Fitting a nanobody to a SnoaL-like protein

The surface this nanobody covers on its target, a SnoaL-like domain-containing protein, is largely hydrophobic. One face of a helix lies beside short stretches of strand, with lysines at the margins. All structures here are modelled, and every effect on binding is a prediction drawn from them.

The target sequence: MDALTRTLKATIEAADHAITAEDFDELMKFYADDATLVVKPGLTVTGKDSIRRAFVAIAEHFNHSIVVRQGEMQVIPGADVALVVMETLLQATDKVGDKIEISRKATYVFRFIADQWLCAVDNSYGTTLLDNIVEP

The starting nanobody: EVQLQASGGGLVQAGGSLRLSCAASRSIESMPEGGWYRQAPGKQRELVASIFFNEMILYPDSVKGRFAISRDNAENTVYLQMNSLKPEDTAVYYCNTEDAKGREFWGQGTQVTVSS

In silico complex, binder last:
């Protein structure tokens, strides 16, 4: 695993820990100031304040039960940008008590800003492009 | 399974208002998304309003400022308030909701006709 991949993996793991702990002020350190969160196709929120409010609303919906874990990760580097494709496991209990386990292939665009990698686009909804990959 | 029943359509003069209701047969409290779509003759169905987690709301520019989506979990109902109606708002209006696993449930359409 190369140095960029290790750095981005650690950065994403810290964000997942912050989401699970519901430390959304800490979570905002993951994002660039002008970052965009993709909530679903056609619906985005931009800026740390809006992203924080989105996470608060999502946590409330799942009754503060969200646990996020990582799966397989791929990094596609550019000069001062990097694309990450990452399998993410989300576990939660909804308000009627049903347990939910969702696996998604999230994509992130990182920018290198002021000696750190910050997330510029967070597509936590994921991409269906990778859903057609058959695995042995 | 959730059954959805859209109602409140009808004939109204331009500049008028209508309130559409989408009643669910079961609780929608566990469903993160509610939405309204419309389809005019010869056109593709298009999004009119969407509400996620009771916080994130999306309107296309064509209705922004005139339409308001809301959701009442106690009544198991999603509403669409339509104000300042124009003839180009004439369409069949459909509601949907989506559970946390991405399974969509759609209502029957209700006709809205706006006369000049």

Numbering runs sequentially along each chain, not by an antibody scheme. At the outset, the binder's CDR2 lies across the target's helix (A54 to F62) and the neighbouring V39, L43 and V45. CDR1 reaches target K40, H61 and K95, and CDR3 touches F62. Every substitution is in the binder, and each mutant is built on the running best, initially this design.

What's the verdict on F53T with L58I?

Result: Unfavourable, with weaker predicted binding. In CDR2, F53 rests against target A57, I58, H61 and F62, while L58 meets G42 and L43. A small, polar threonine probably cannot cover the helix as a ring does. The mutant has no reliable pose, however, and either substitution could be responsible.

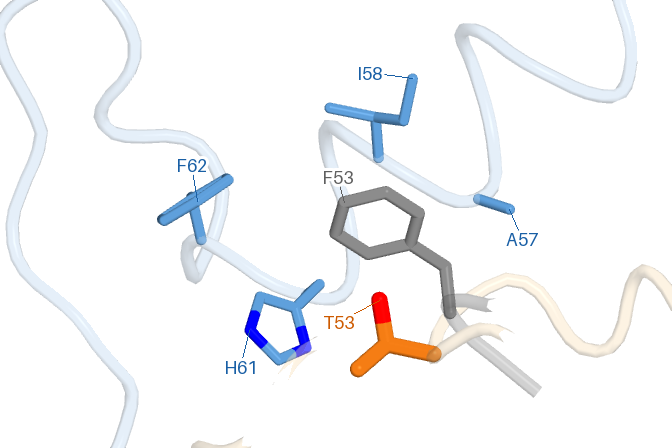
F53T by target A57, I58, H61 and F62, laid onto the earlier pose, with the old side chain gray, the new one orange and the target blue. In every panel, a dashed line is a polar contact in that particular model; the text counts only contacts that most of the models share.

Does E29L with L58M give the target a stronger partner than the running best?

Result: No, a weaker one is predicted. Leucine removes the charge from CDR1's E29, which lies against target K95, and methionine puts a more flexible chain by target G42 and L43. Losing an acid beside a lysine may hurt, but the mutant's placement is too uncertain to tell.

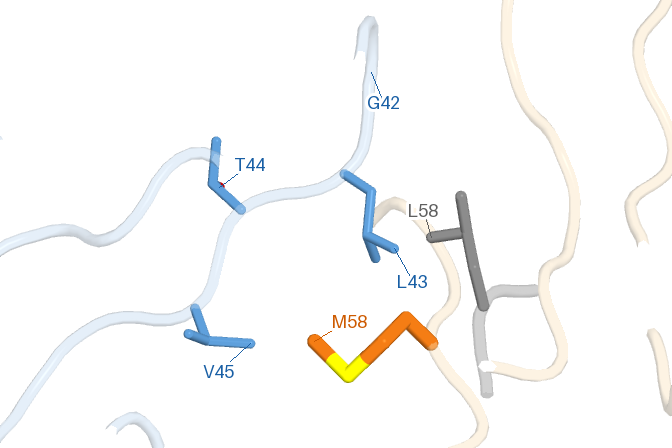
L58M with target G42, L43, T44 and V45.

Does the S30L and F53L mutant lose or gain affinity?

Result: It loses predicted affinity. CDR1's S30 only grazes target H61, D94 and V96, a partly polar spot that may not welcome leucine. F53L stays hydrophobic but gives up the broad ring against the helix. No dependable pose emerges to separate the effects.

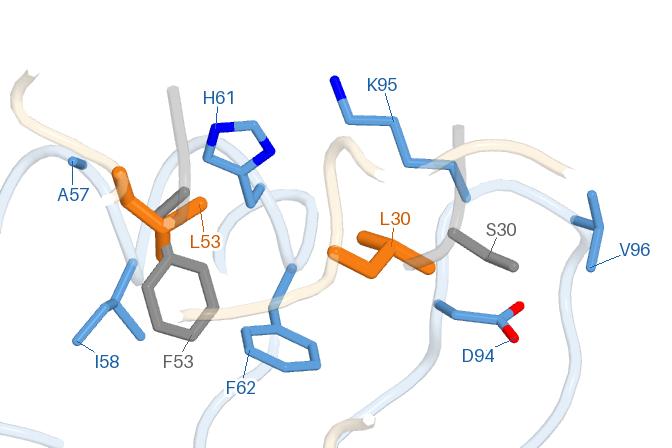
F53L and S30L with target A57, I58, H61, F62, D94, K95 and V96.

Does R103N weaken or strengthen the association?

Result: It weakens it in the model. The binder's R103, in CDR3, has no consistent contact with the target, and the mutant cannot be placed with confidence. The contacts do not explain this loss.

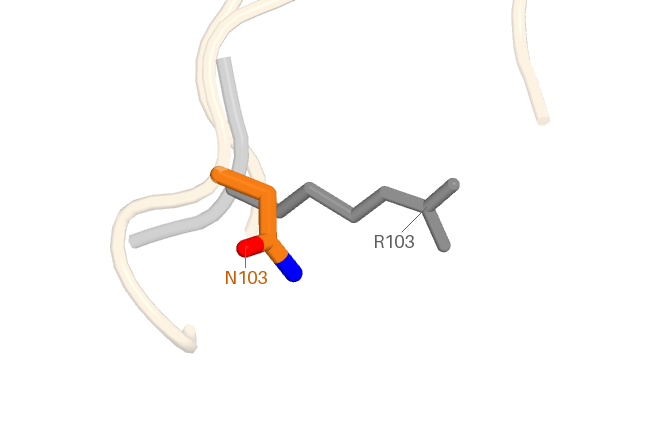
R103N laid onto the earlier pose, with no target residue close enough to draw.

Do E33D and M56L leave binding intact?

Result: No, they impair predicted binding. CDR1's E33 forms a salt bridge with target K40, and CDR2's M56 nestles among target V39, L43, V45, A54 and I58. Both substitutions keep the chemistry but shorten the reach, which might matter at either site. With the pose unresolved, that remains a guess.

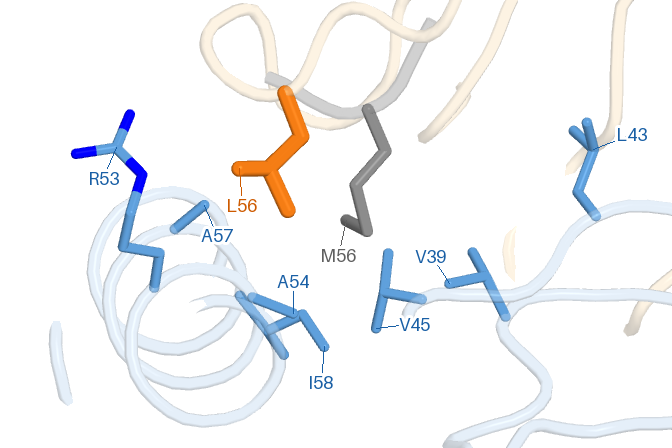
M56L among target V39, L43, V45, R53, A54, A57 and I58.

Would S30F with A100F compromise the binder's hold?

Result: Yes, the modelled hold loosens. The binder's S30 sits at the fringe of the interface, and its A100, in CDR3, already touches target F62. Large rings replacing such small residues may crowd the surface, though there is no trustworthy pose to show a clash.

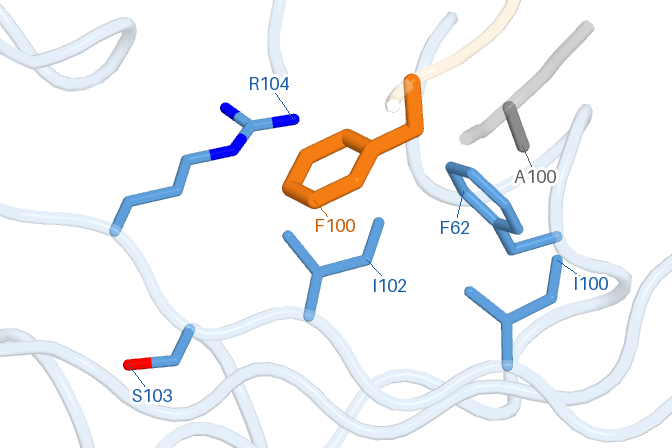
A100F laid onto the earlier pose, near target F62, I100, I102, S103 and R104.

What's the verdict on F52V?

Result: Favourable, as predicted binding improves. CDR2's F52 lies against target V39 and L43, and valine keeps those contacts while adding K40. A compact hydrophobic residue seems to let the loop settle better against these strands. F52V joins the running best.

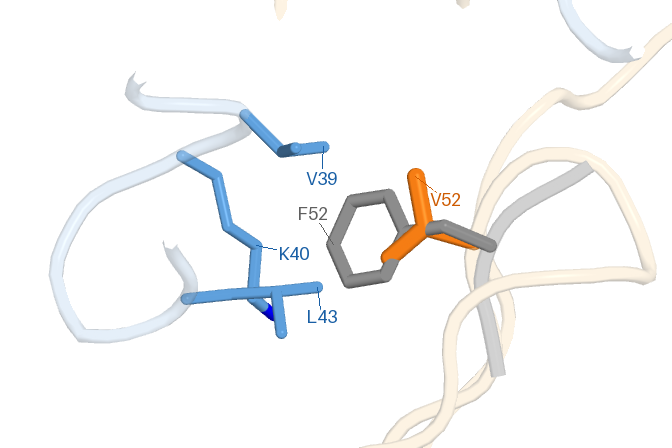
F52V with target V39, K40 and L43.

Does E55Y with I57W give the target a stronger partner?

Result: No, the model expects a weaker one. In CDR2, E55 leans on target A57, and I57 just brushes target L43. Aromatic bulk at these lightly engaged positions may disturb the loop, but the mutant finds no convincing pose.

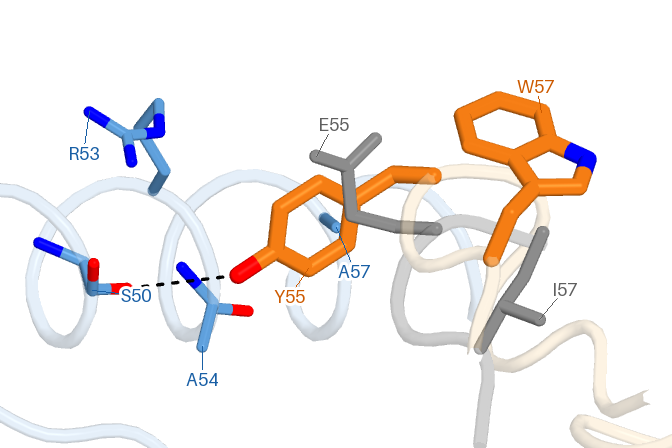
E55Y and I57W near target S50, R53, A54 and A57.

Does the S50A and G102T mutant lose or gain affinity?

Result: It loses a great deal of predicted affinity. CDR2's S50 makes a hydrogen bond to target K40, and alanine has no hydroxyl to offer. G102 makes no lasting contact, but a β-branched threonine could restrict the CDR3 backbone. Either could contribute, and the new pose is uncertain.

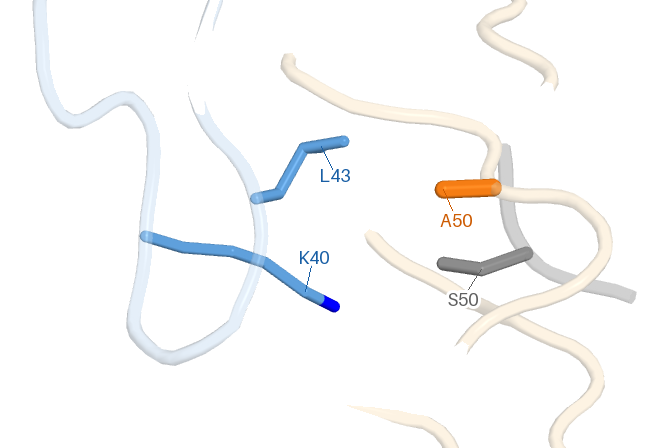
S50A with target K40 and L43.

Do V52H and F53L weaken or strengthen the association?

Result: They weaken it greatly in the model. Histidine puts a larger, polar ring where the binder's V52 fits against target V39, K40 and L43, while leucine again replaces the ring on the helix. Disturbing adjacent hydrophobic contacts plausibly explains the loss, although no firm pose confirms it.

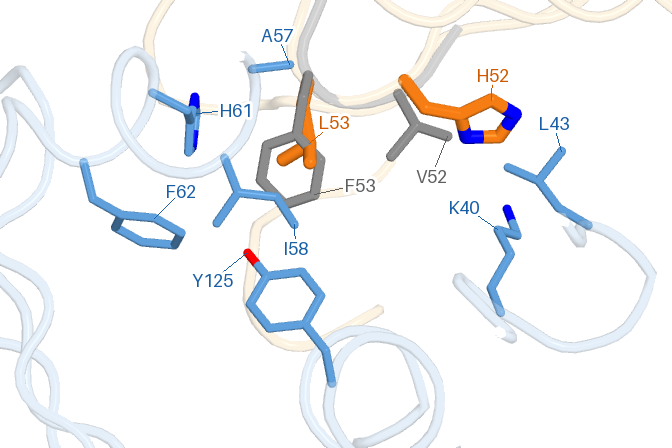
F53L and V52H with target K40, L43, A57, I58, H61, F62 and Y125.

Do E33S and K101Y leave binding intact?

Result: Yes, and predicted binding improves greatly. The binder's K101, in CDR3, has no stable contact, whereas tyrosine lies against target I100 and I102 and hydrogen-bonds to the backbone of target E101. Serine at binder position 33 gives up the salt bridge and only skims target K40, but the binder's E98 now pairs with that lysine. The binder's F53 also gains target V39.

The likely explanation is that CDR3 acquires a foothold on another strand while K40 keeps an acidic partner. Neither substitution is tested alone, so the credit is shared, and both are carried forward.

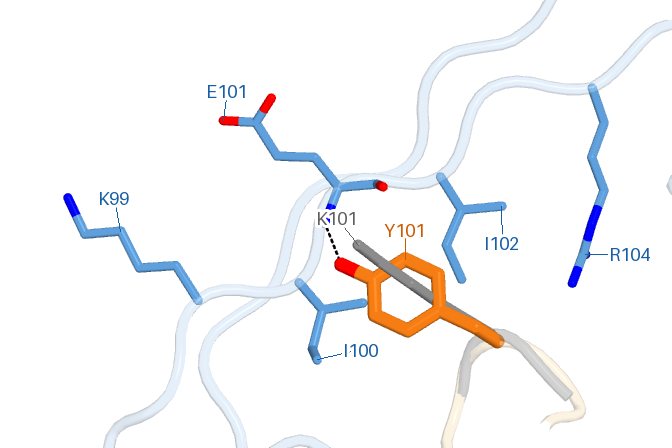
K101Y with target K99, I100, E101, I102 and R104.

Would S30N with Y101R compromise the hold?

Result: Yes, a looser hold is predicted. In the running best, the binder's S30 touches target D94 and makes a backbone hydrogen bond to H61. Asparagine trades that bond for one to D94 and adds contact with V96. Arginine keeps the tyrosine's backbone bond and its contact with target I102, but target I100 loses both this residue and the binder's A100.

New contacts, from binder L58 to target L43 and from the backbone of binder A100 to target R104, apparently do not compensate. Uncovering the hydrophobic I100 may be part of the cost.

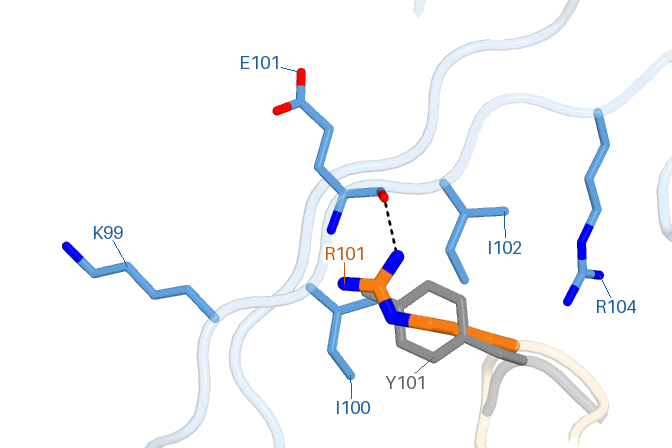
Y101R with target K99, I100, E101, I102 and R104.

What's the verdict on Y101H with F105Y?

Result: Unfavourable, with binding computed to weaken. Histidine makes only glancing contact with target I100, E101, I102 and R104, and the tyrosine's hydrogen bond disappears, though binder A100 gains a backbone bond to R104. CDR3 position 105 has no regular target contact before or after. That suggests, without isolating it, that the smaller, more polar ring covers the isoleucines poorly.

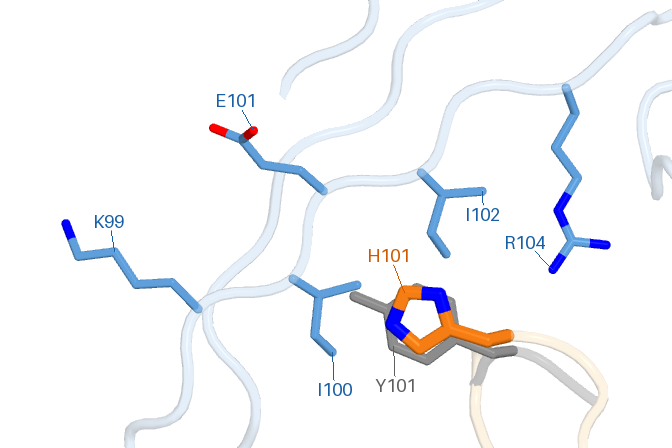
Y101H with target K99, I100, E101, I102 and R104.

Does F53L with R103N give the target a stronger partner?

Result: No, a much weaker one is predicted. Leucine retains target A57, I58 and H61 but misses V39 and F62, which the phenylalanine reaches. Binder V52 also loses target L43, and binder A100 loses target I100. The ring appears to help seat the wider interface. Still, R103N was unfavourable alone and may contribute, despite remaining out of steady contact.

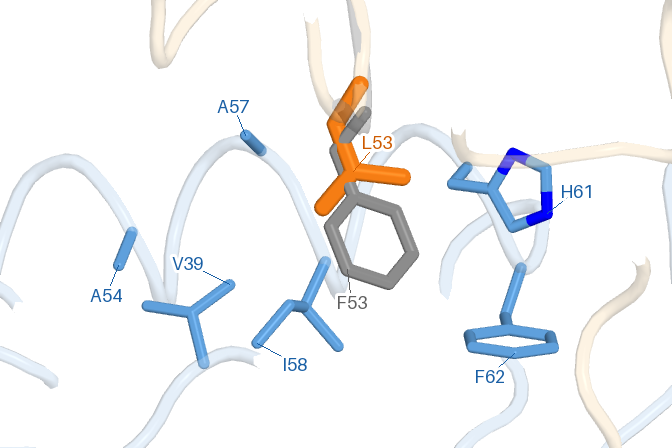
F53L with target V39, A54, A57, I58, H61 and F62.

Does the P32I and G102L mutant lose or gain affinity?

Result: It gains predicted affinity. In CDR1, isoleucine keeps the proline's contact with target H61. In CDR3, leucine reaches target P41 and Y125, where glycine offered nothing. Covering those rings with a hydrophobic side chain is a plausible source of the gain, though P32I may help too. Both are kept.

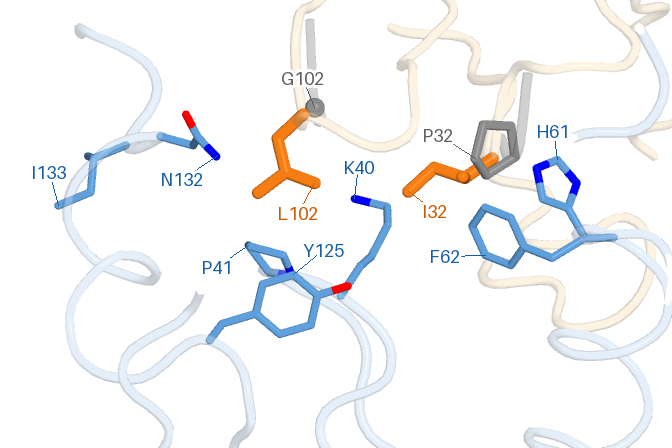
P32I and G102L with target K40, P41, H61, F62, Y125, N132 and I133.

The best design overall carries P32I, E33S, F52V, K101Y and G102L. It is predicted to bind far better than the start, with a confidently modelled interface.

Its sequence: EVQLQASGGGLVQAGGSLRLSCAASRSIESMISGGWYRQAPGKQRELVASIVFNEMILYPDSVKGRFAISRDNAENTVYLQMNSLKPEDTAVYYCNTEDAYLREFWGQGTQVTVSS

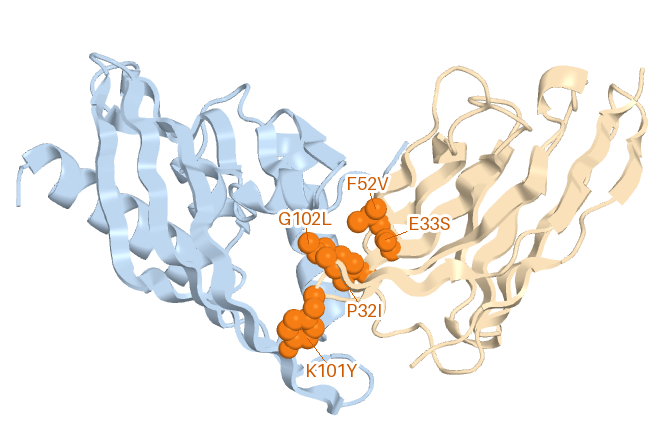
The final complex, with the target pale blue, the binder pale orange and side chains that differ from the start as orange spheres.

So what does this target want? The predictions favor hydrophobic side chains sized to each site. In CDR2, that means phenylalanine at 53 against the target's helix, a compact valine at 52 by target K40 and L43, and methionine at 56 by target V39 and A54. In CDR3, they favor a small A100 beside target F62, tyrosine at 101 over target I100 and I102, and leucine at 102 against target P41 and Y125. Target K40 suits an acidic partner, here the binder's E98, while CDR1 meets target H61 through S30 and I32.

The predictions argue against shrinking the binder's F53, replacing its Y101 with arginine or histidine, and adding aromatic bulk at 30, 55, 57 or 100. They also counsel leaving its S50 and R103 alone. Most of these cautions come from paired substitutions, so they are less certain for any single position.